Researcher: The surface this nanobody covers is mostly helical, with loops alongside, and belongs to an Rpn family recombination-promoting nuclease/putative transposase from uncultured Acetatifactor sp.

The target sequence, possibly a single domain: MSLIEHKTAPDYNVCMQVFRYMVYIWETYEREAETVQEGMSKRQGFLYPPILPIVYYEGARQWNVPLNFRSRIREGQTFGKYLPDFEYYLVPLRDFSNEALMEKGDEISLVMMINKLQTAEDVEKFRKLFMRPRYAP

The starting nanobody: QVQLQESGGGLVQAGGSLRLSCAASGNTFILFWMGWYRQAPGKEREFVAAIDIFGITAYADSVKGRFTISRDNAKNTVYLQMNSLKPEDTAVYYCASGGKRYWGQGTQVTVSS

A model of the two together, with the target as the first chain:
Amino acid sequence: MSLIEHKTAPDYNVCMQVFRYMVYIWETYEREAETVQEGMSKRQGFLYPPILPIVYYEGARQWNVPLNFRSRIREGQTFGKYLPDFEYYLVPLRDFSNEALMEKGDEISLVMMINKLQTAEDVEKFRKLFMRPRYAP
Amino acid sequence: QVQLQESGGGLVQAGGSLRLSCAASGNTFILFWMGWYRQAPGKEREFVAAIDIFGITAYADSVKGRFTISRDNAKNTVYLQMNSLKPEDTAVYYCASGGKRYWGQGTQVTVSS
Repeated sequence: MSLIEHKTAPDYNVCMQVFRYMVYIWETYEREAETVQEGMSKRQGFLYPPILPIVYYEGARQWNVPLNFRSRIREGQTFGKYLPDFEYYLVPLRDFSNEALMEKGDEISLVMMINKLQTAEDVEKFRKLFMRPRYAP
Repeated sequence: QVQLQESGGGLVQAGGSLRLSCAASGNTFILFWMGWYRQAPGKEREFVAAIDIFGITAYADSVKGRFTISRDNAKNTVYLQMNSLKPEDTAVYYCASGGKRYWGQGTQVTVSS
């Protein structure tokens, strides 16, 4: 599951912003599970869905914001394993041509290319263009 | 802002099979769990089966081994394959999503002995 945040300027607080969204998603998933069956989220085998935080950057300035969450925490290294840490995946769209994006050949590259070509196209159009049945692979 | 449409109900003899479908439309972006509930006349609605967006399933004990829930995320559709049907399975079957936030209109399943 991918979480996509769109930015037009560098934002030093983006990692906290995506973390807040990740927590909201996990809480919503848990609440739905508890509504399905009481106690489902308390079982030993219950797991939260994986979330890939992605930042699409369309601005002209160099993105100089650190990728990891712990860099935003005072004395983050001192407390080490007791603090949350993760990285978002940065996609600086101005640095990629449509040809370079096609060469990468992954779902992220395909989303990047669609965003450059259209401002309001939804995920379904993306899926229709690049998720065609692959009879021969 | 989410609409759920059930189909596939009907009359079947005991030991028979039916397949229910539930198609979701509208703003379906954050529907993590979809499921089936049923209500027999004079009884409270009860849980049958549920499936999340990754295919993790949960079943009521009364249907385990007989019913199979599946999901097609591309179509926003959930299926309930009901095998070895019993008269006790007779009920209106409701599709639900978003932690019971959204409900379909229900589809009648009648199992004759």

Modeller: Every structure and binding effect here is computed rather than measured. Numbering is sequential along each chain, not an antibody scheme. Initially, the binder's CDR1 loop lays Phe32 and Trp33 against the target helix around Tyr29 and Glu32, with CDR2 and CDR3 also making contact.

Researcher: What do Ile30Gly and Tyr59Arg do together?

Modeller: Ile30 in CDR1 grazes target Glu32, and Tyr59 in CDR2 grazes target Gln37. Predicted affinity rises, making this mutant the incumbent, the design that further changes build on. Gly30 brushes target Thr28 and Glu32, while Arg59 has no steady contact. Glycine may relax the loop, but neither change can be credited alone.

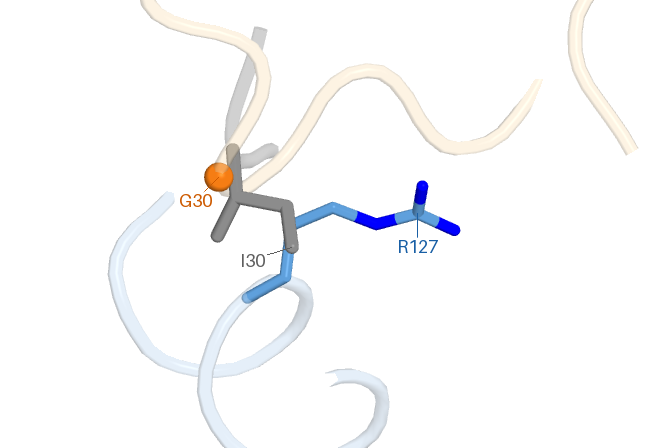
Ile30Gly near target Arg127, with the old side chain gray, the new residue orange and the target blue. In every panel, a dashed line is a polar contact in that particular model; the text follows the consensus of the predictions, so the two can differ.

Researcher: And Trp33Tyr with Gly98His?

Modeller: Trp33 rests against target Tyr29, Glu32, Ala33, Val36 and Met40, with a backbone hydrogen bond to Glu32. Gly98 in CDR3 skims target Glu32 and Thr35. Predicted affinity falls sharply, and no reliable pose emerges. Tyrosine may cover too little surface, or histidine may crowd the helix.

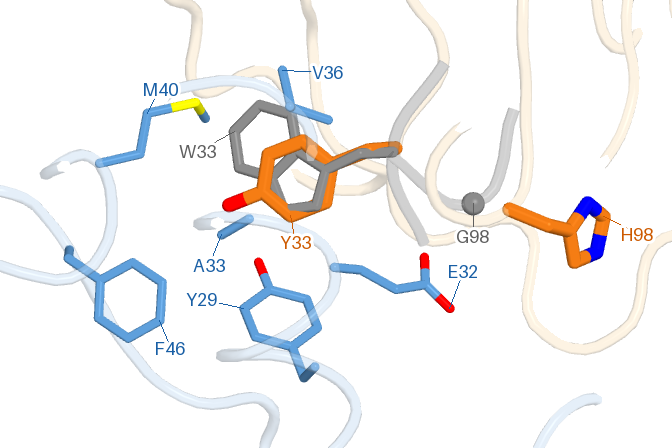
Trp33Tyr and Gly98His with target Tyr29, Glu32, Ala33, Val36 and Met40.

Researcher: What about Ala58Lys?

Modeller: Ala58 in CDR2 lightly touches target Gln37 and Met40. Predicted affinity holds about level, so the incumbent stays. In a shifted pose, lysine lies against Met40, and binder Phe29 meets target Tyr24 and Ile25. Repulsion from nearby target Arg43, and binder Phe47 leaving Gln37, may offset those gains.

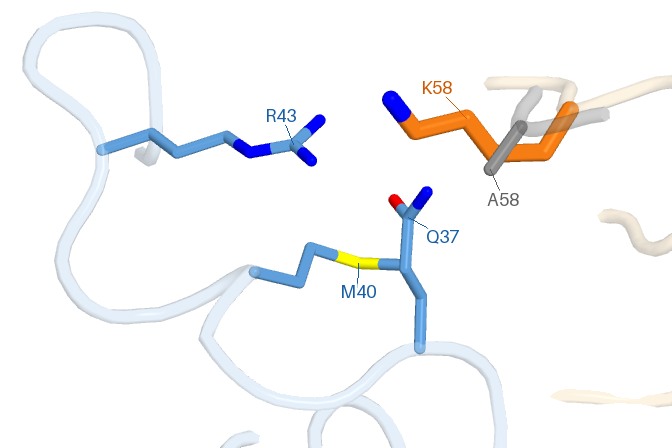
Ala58Lys with target Gln37, Met40 and Arg43.

Researcher: How do Phe32Gln and Gly99Ala fare?

Modeller: Phe32 nestles among target Met1, Ile25, Thr28, Tyr29 and Glu32, its backbone bonding to Glu32. Gly99 in CDR3 skims target Glu32, Thr35 and Val36. There is a large fall in predicted affinity, with no dependable pose. Polar glutamine probably suits this largely hydrophobic patch poorly, though alanine may contribute.

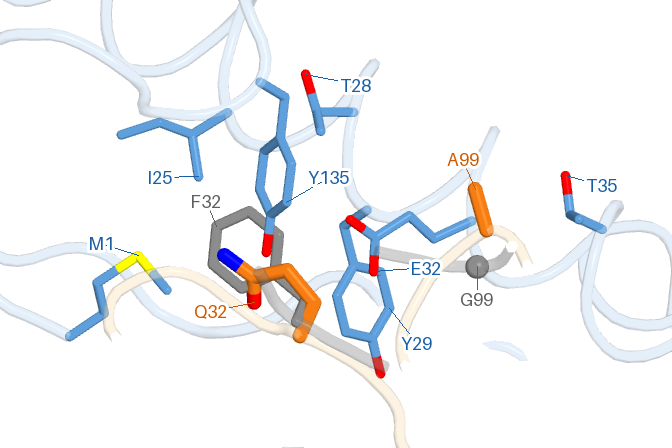
Phe32Gln and Gly99Ala with target Met1, Ile25, Tyr29, Glu32 and Thr35.

Researcher: What does Gly30Ser do?

Modeller: Gly30 brushes target Thr28 and Glu32. Predicted affinity falls. Serine grazes target Glu32 and Arg134, and binder Lys100 gains a hydrogen bond to the target's Thr35 backbone. These contacts don't explain the loss; perhaps the loop needs glycine's backbone freedom.

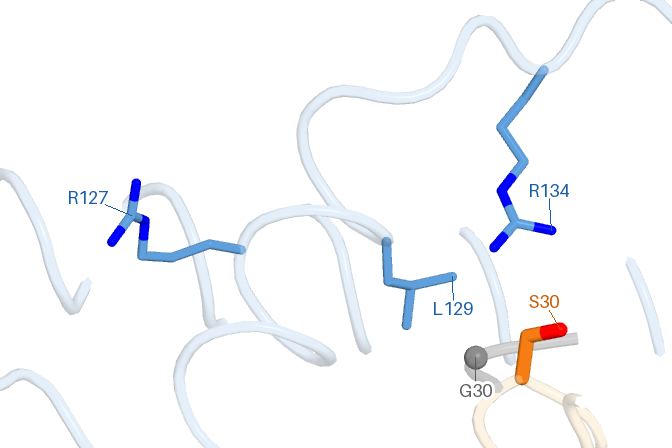
Gly30Ser with target Arg127, Leu129 and Arg134.

Researcher: And Asn27Ile with Gly30Val?

Modeller: Asn27 in CDR1 has no lasting target contact, while Gly30 sits lightly by target Thr28 and Glu32. Predicted affinity falls steeply, leaving the pose uncertain. Branched valine could restrict the loop, but its effect can't be separated from isoleucine's.

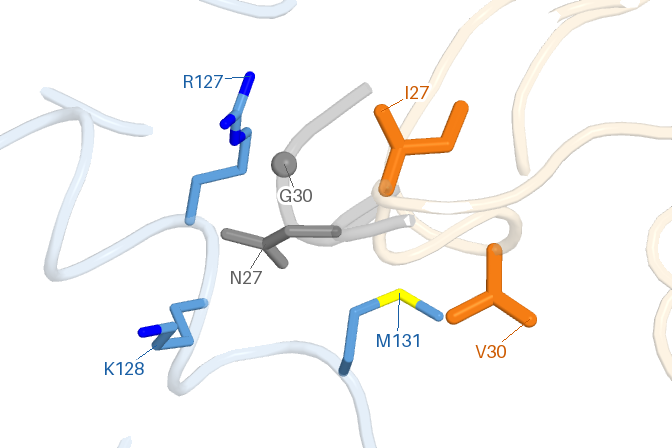
Asn27Ile and Gly30Val overlaid on the incumbent's pose, with target Arg127, Lys128 and Met131.

Researcher: What happens with Phe54Ala?

Modeller: In the incumbent, this CDR2 ring leans on target Met1 and Pro49. The change brings a fall in predicted affinity. Alanine keeps no steady contact, although binder Phe29 picks up target Ile25. A methyl group is probably too short to reach this nonpolar patch.

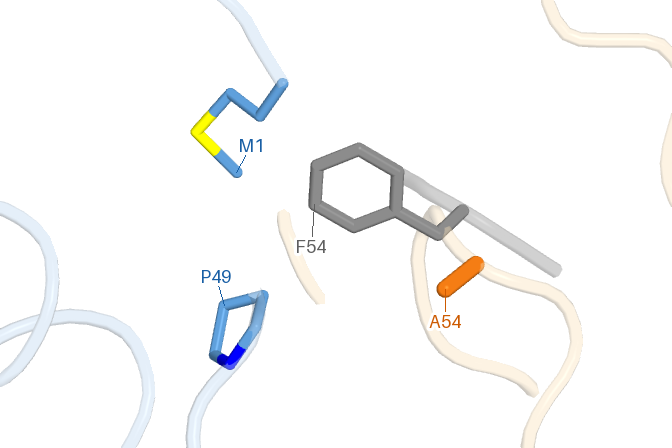
Phe54Ala with target Met1 and Pro49.

Researcher: And Leu31Gly?

Modeller: Leu31 in CDR1 only grazes target Glu32. Predicted affinity rises, and this mutant becomes the incumbent. Gly31 forms a backbone hydrogen bond to Glu32, and the pose shifts, settling binder Phe29 against target Tyr24, Ile25 and Thr28. Removing the side chain seems to let the loop fit the helix more closely.

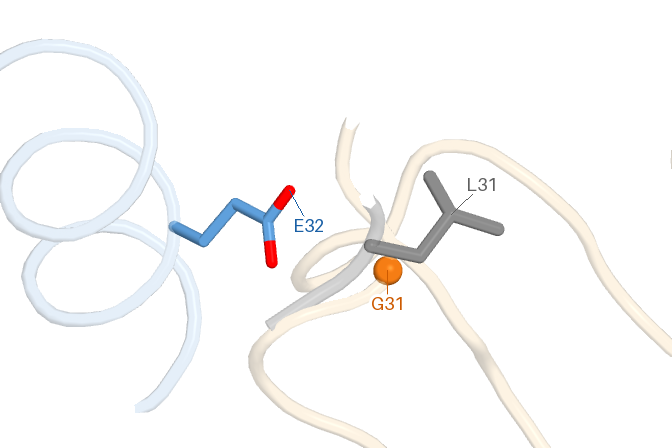
Leu31Gly with target Glu32, the old binder overlaid on the new pose.

Researcher: What about Gly31Ser with Phe32Val?

Modeller: Both original residues bond to target Glu32 through their backbones, and Phe32 fills the patch around target Ile25 and Tyr29. Predicted affinity falls a long way, and the mutant can't be placed confidently. Valine is hydrophobic but may lack the ring's reach, while serine may constrain the loop.

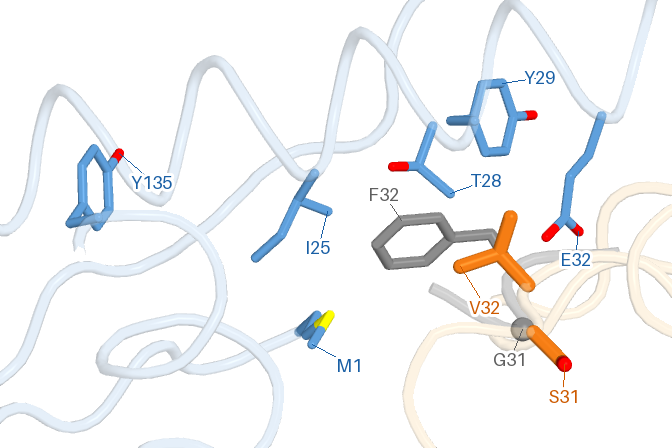
Gly31Ser and Phe32Val with target Met1, Ile25, Thr28, Tyr29 and Glu32.

Researcher: And Gly31Phe with Phe54Leu?

Modeller: Gly31 bonds to target Glu32, and Phe54 now covers target Met1, Pro49 and Pro50. For this pair, predicted affinity falls. In a shifted pose, Phe31 loses the bond, Leu54 keeps only Pro49, and binder Phe29 leaves target Thr28. Either change could be responsible.

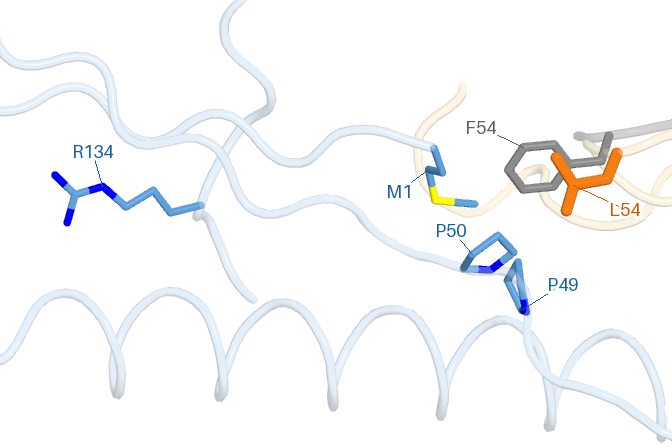
Phe54Leu with target Met1, Pro49 and Pro50.

Researcher: How about Phe32Asn with Trp33Phe?

Modeller: The original rings together span the target helix from Ile25 to Val36, also reaching Met1 and Met40. Predicted affinity falls heavily. Phe33 retains tryptophan's partners, but Asn32 keeps only target Tyr29 and hydrogen bonds to Glu32. The pose shifts, and binder Phe29 loses its packing. Polar bonding apparently can't replace the lost hydrophobic cover, though both changes shrink side chains.

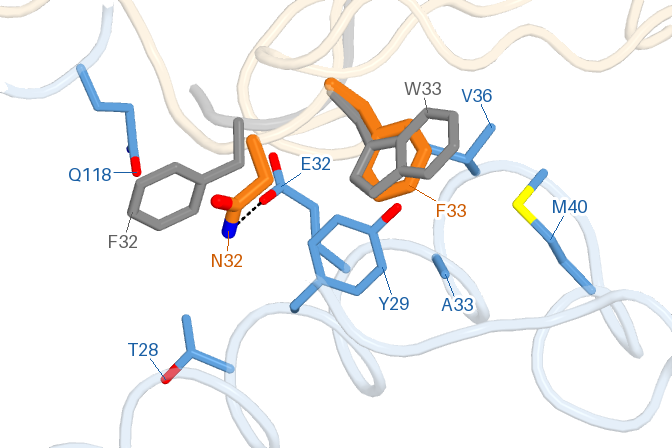
Phe32Asn and Trp33Phe with target Thr28, Tyr29, Glu32, Val36 and Met40.

Researcher: What does Phe29Tyr do?

Modeller: Binder Phe29 lies against target Tyr24, Ile25 and Thr28. With the added hydroxyl, predicted affinity falls. The pose moves and the new tyrosine has no stable contact, possibly because burying its hydroxyl without a partner is costly.

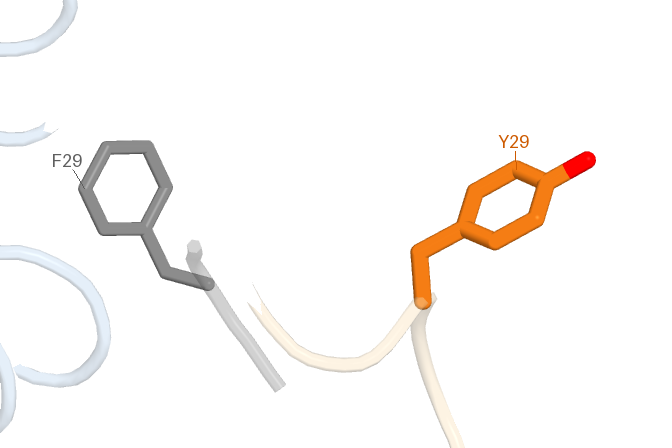
Phe29Tyr, with no target residue close enough to draw.

Researcher: And Phe54Met?

Modeller: Phe54 rests on target Met1, Pro49 and Pro50. Here predicted affinity rises, giving a new incumbent. Methionine sits against Pro50, and binder Lys100 gains a backbone hydrogen bond to target Thr35. A long, flexible side chain may keep the reach that alanine lacks while letting the binder settle better than a rigid ring allows.

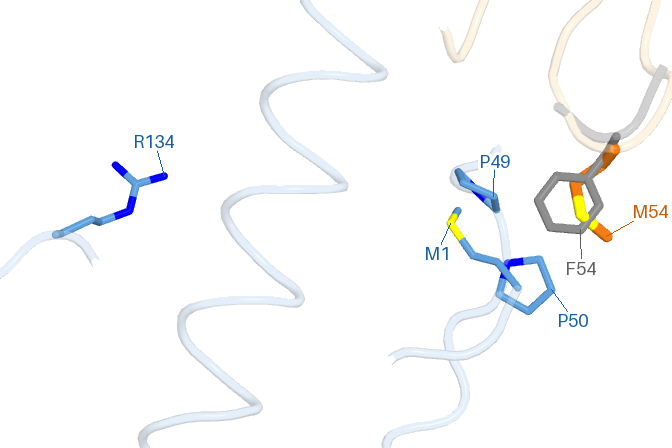
Phe54Met with target Met1, Pro49 and Pro50.

Researcher: What about Gly31Val with Ala50Lys?

Modeller: Gly31 bonds to target Glu32, and Ala50 in CDR2 sits against target Val36. The fall in predicted affinity is large, and no trustworthy pose results. Lysine may be too long and charged for that nonpolar contact, and valine may distort CDR1.

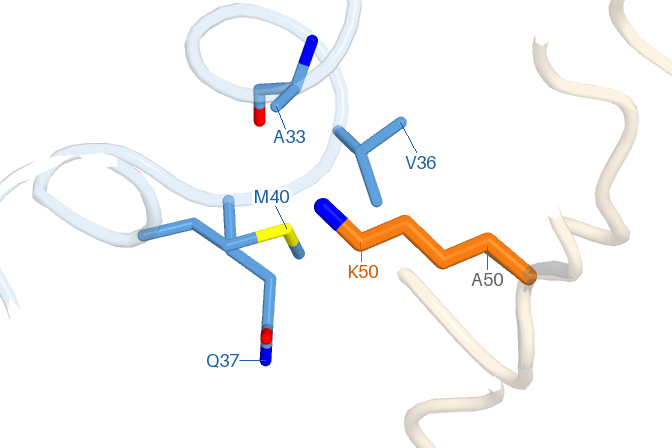
Ala50Lys overlaid on the incumbent's pose, with target Ala33, Val36, Gln37 and Met40.

Researcher: How does Gly99Asn fare?

Modeller: Gly99 skims target Glu32, Thr35 and Val36. Predicted affinity falls. Asparagine still grazes the first two, but the pose shifts and binder Phe29 loses its packing. Binder Tyr37 and Lys100 gain hydrogen bonds to the target backbone, apparently too little compensation.

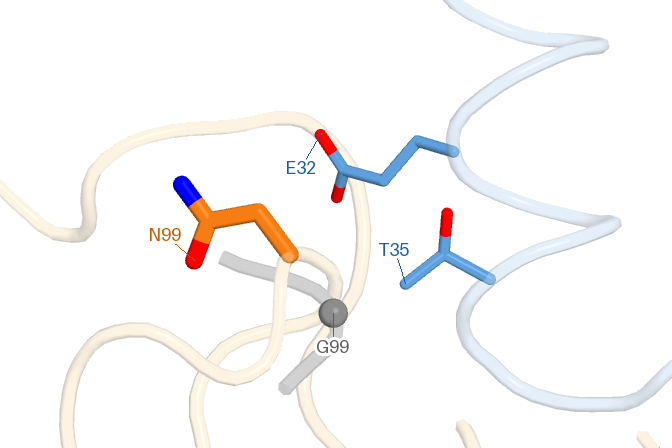
Gly99Asn with target Glu32 and Thr35.

Researcher: And Gly99Leu?

Modeller: It replaces the same glycine beside target Glu32, Thr35 and Val36. Predicted affinity falls sharply. Leucine merely brushes Glu32 and Thr35; in the shifted pose, binder Phe29 leaves target Ile25 and Thr28, and binder Lys100 loses its backbone bond. Polar and nonpolar replacements both do worse, suggesting a lack of room.

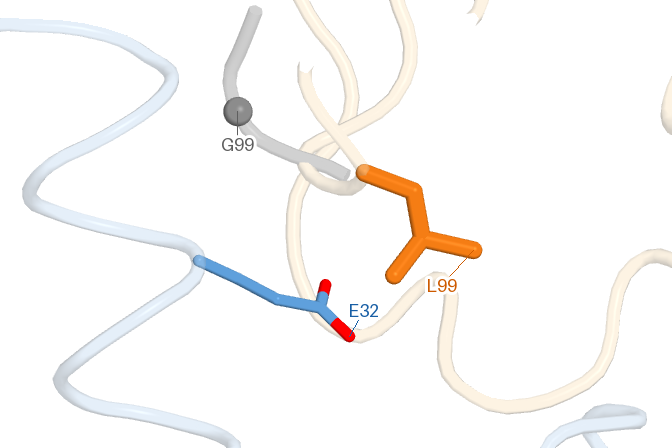
Gly99Leu with target Glu32.

Researcher: What happens with Gly31Arg?

Modeller: Gly31 holds target Glu32 through its backbone hydrogen bond. The mutant's predicted affinity falls. Arginine loses that bond and hardly touches Glu32, despite their opposite charges. Backbone fit probably matters more here than charge.

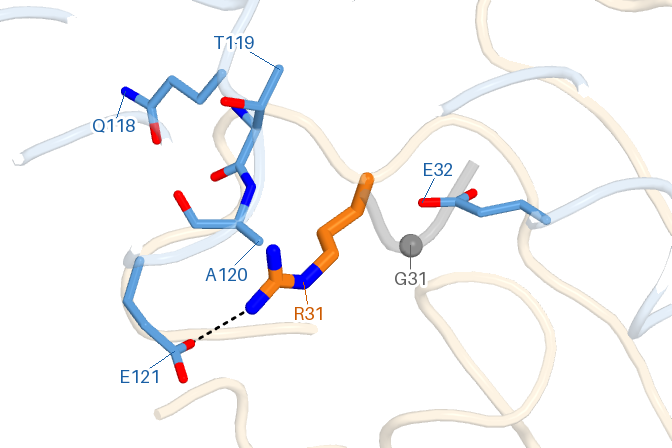
Gly31Arg with target Glu32, Gln118 and Glu121.

Researcher: Which design is best overall?

Modeller: The incumbent carrying Ile30Gly, Leu31Gly, Phe54Met and Tyr59Arg. Its predicted affinity is far above the starting design's, and its interface is confidently modelled.

Its sequence: QVQLQESGGGLVQAGGSLRLSCAASGNTFGGFWMGWYRQAPGKEREFVAAIDIMGITARADSVKGRFTISRDNAKNTVYLQMNSLKPEDTAVYYCASGGKRYWGQGTQVTVSS

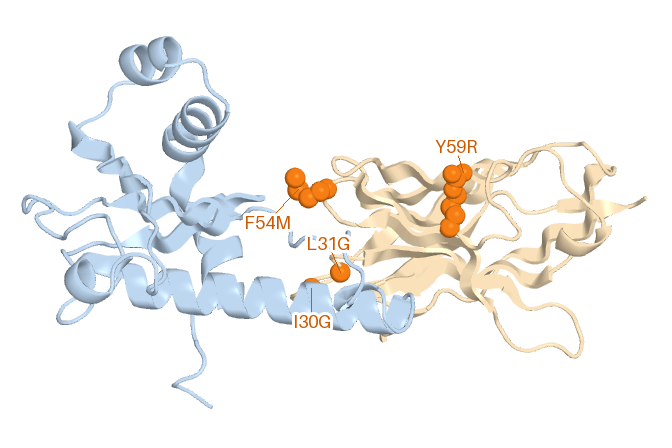
The final complex, with the target pale blue, the binder pale orange and side chains that differ from the start as orange spheres.

Researcher: So what does this target want from a binder?

Modeller: The predictions favor broad hydrophobic cover of the helix from CDR1. Binder Phe29 meets target Tyr24, Ile25, Thr28 and Phe130; binder Phe32 fills the patch around target Met1, Ile25 and Tyr29; and binder Trp33 extends to target Val36 and Met40. Target Glu32 is held by backbone hydrogen bonds from binder positions 31 to 33. Glycine is favored at 30, 31 and 99, probably because it lets the loops lie close.

Around that core, binder position 54 does best with flexible, nonpolar methionine against target Pro50. Binder Phe47 and Ala50 cover target Val36, Ile53 meets target Met1, and Asp52 and Lys100 hydrogen-bond to target Tyr29 and Thr35 respectively, though no mutant isolates these five positions.

The predictions argue against side chains at those glycines, a hydroxyl on binder Phe29 and truncation at 54. Smaller residues at 32 or 33 and lysine at 50 also look unfavorable, but that evidence comes only from paired changes.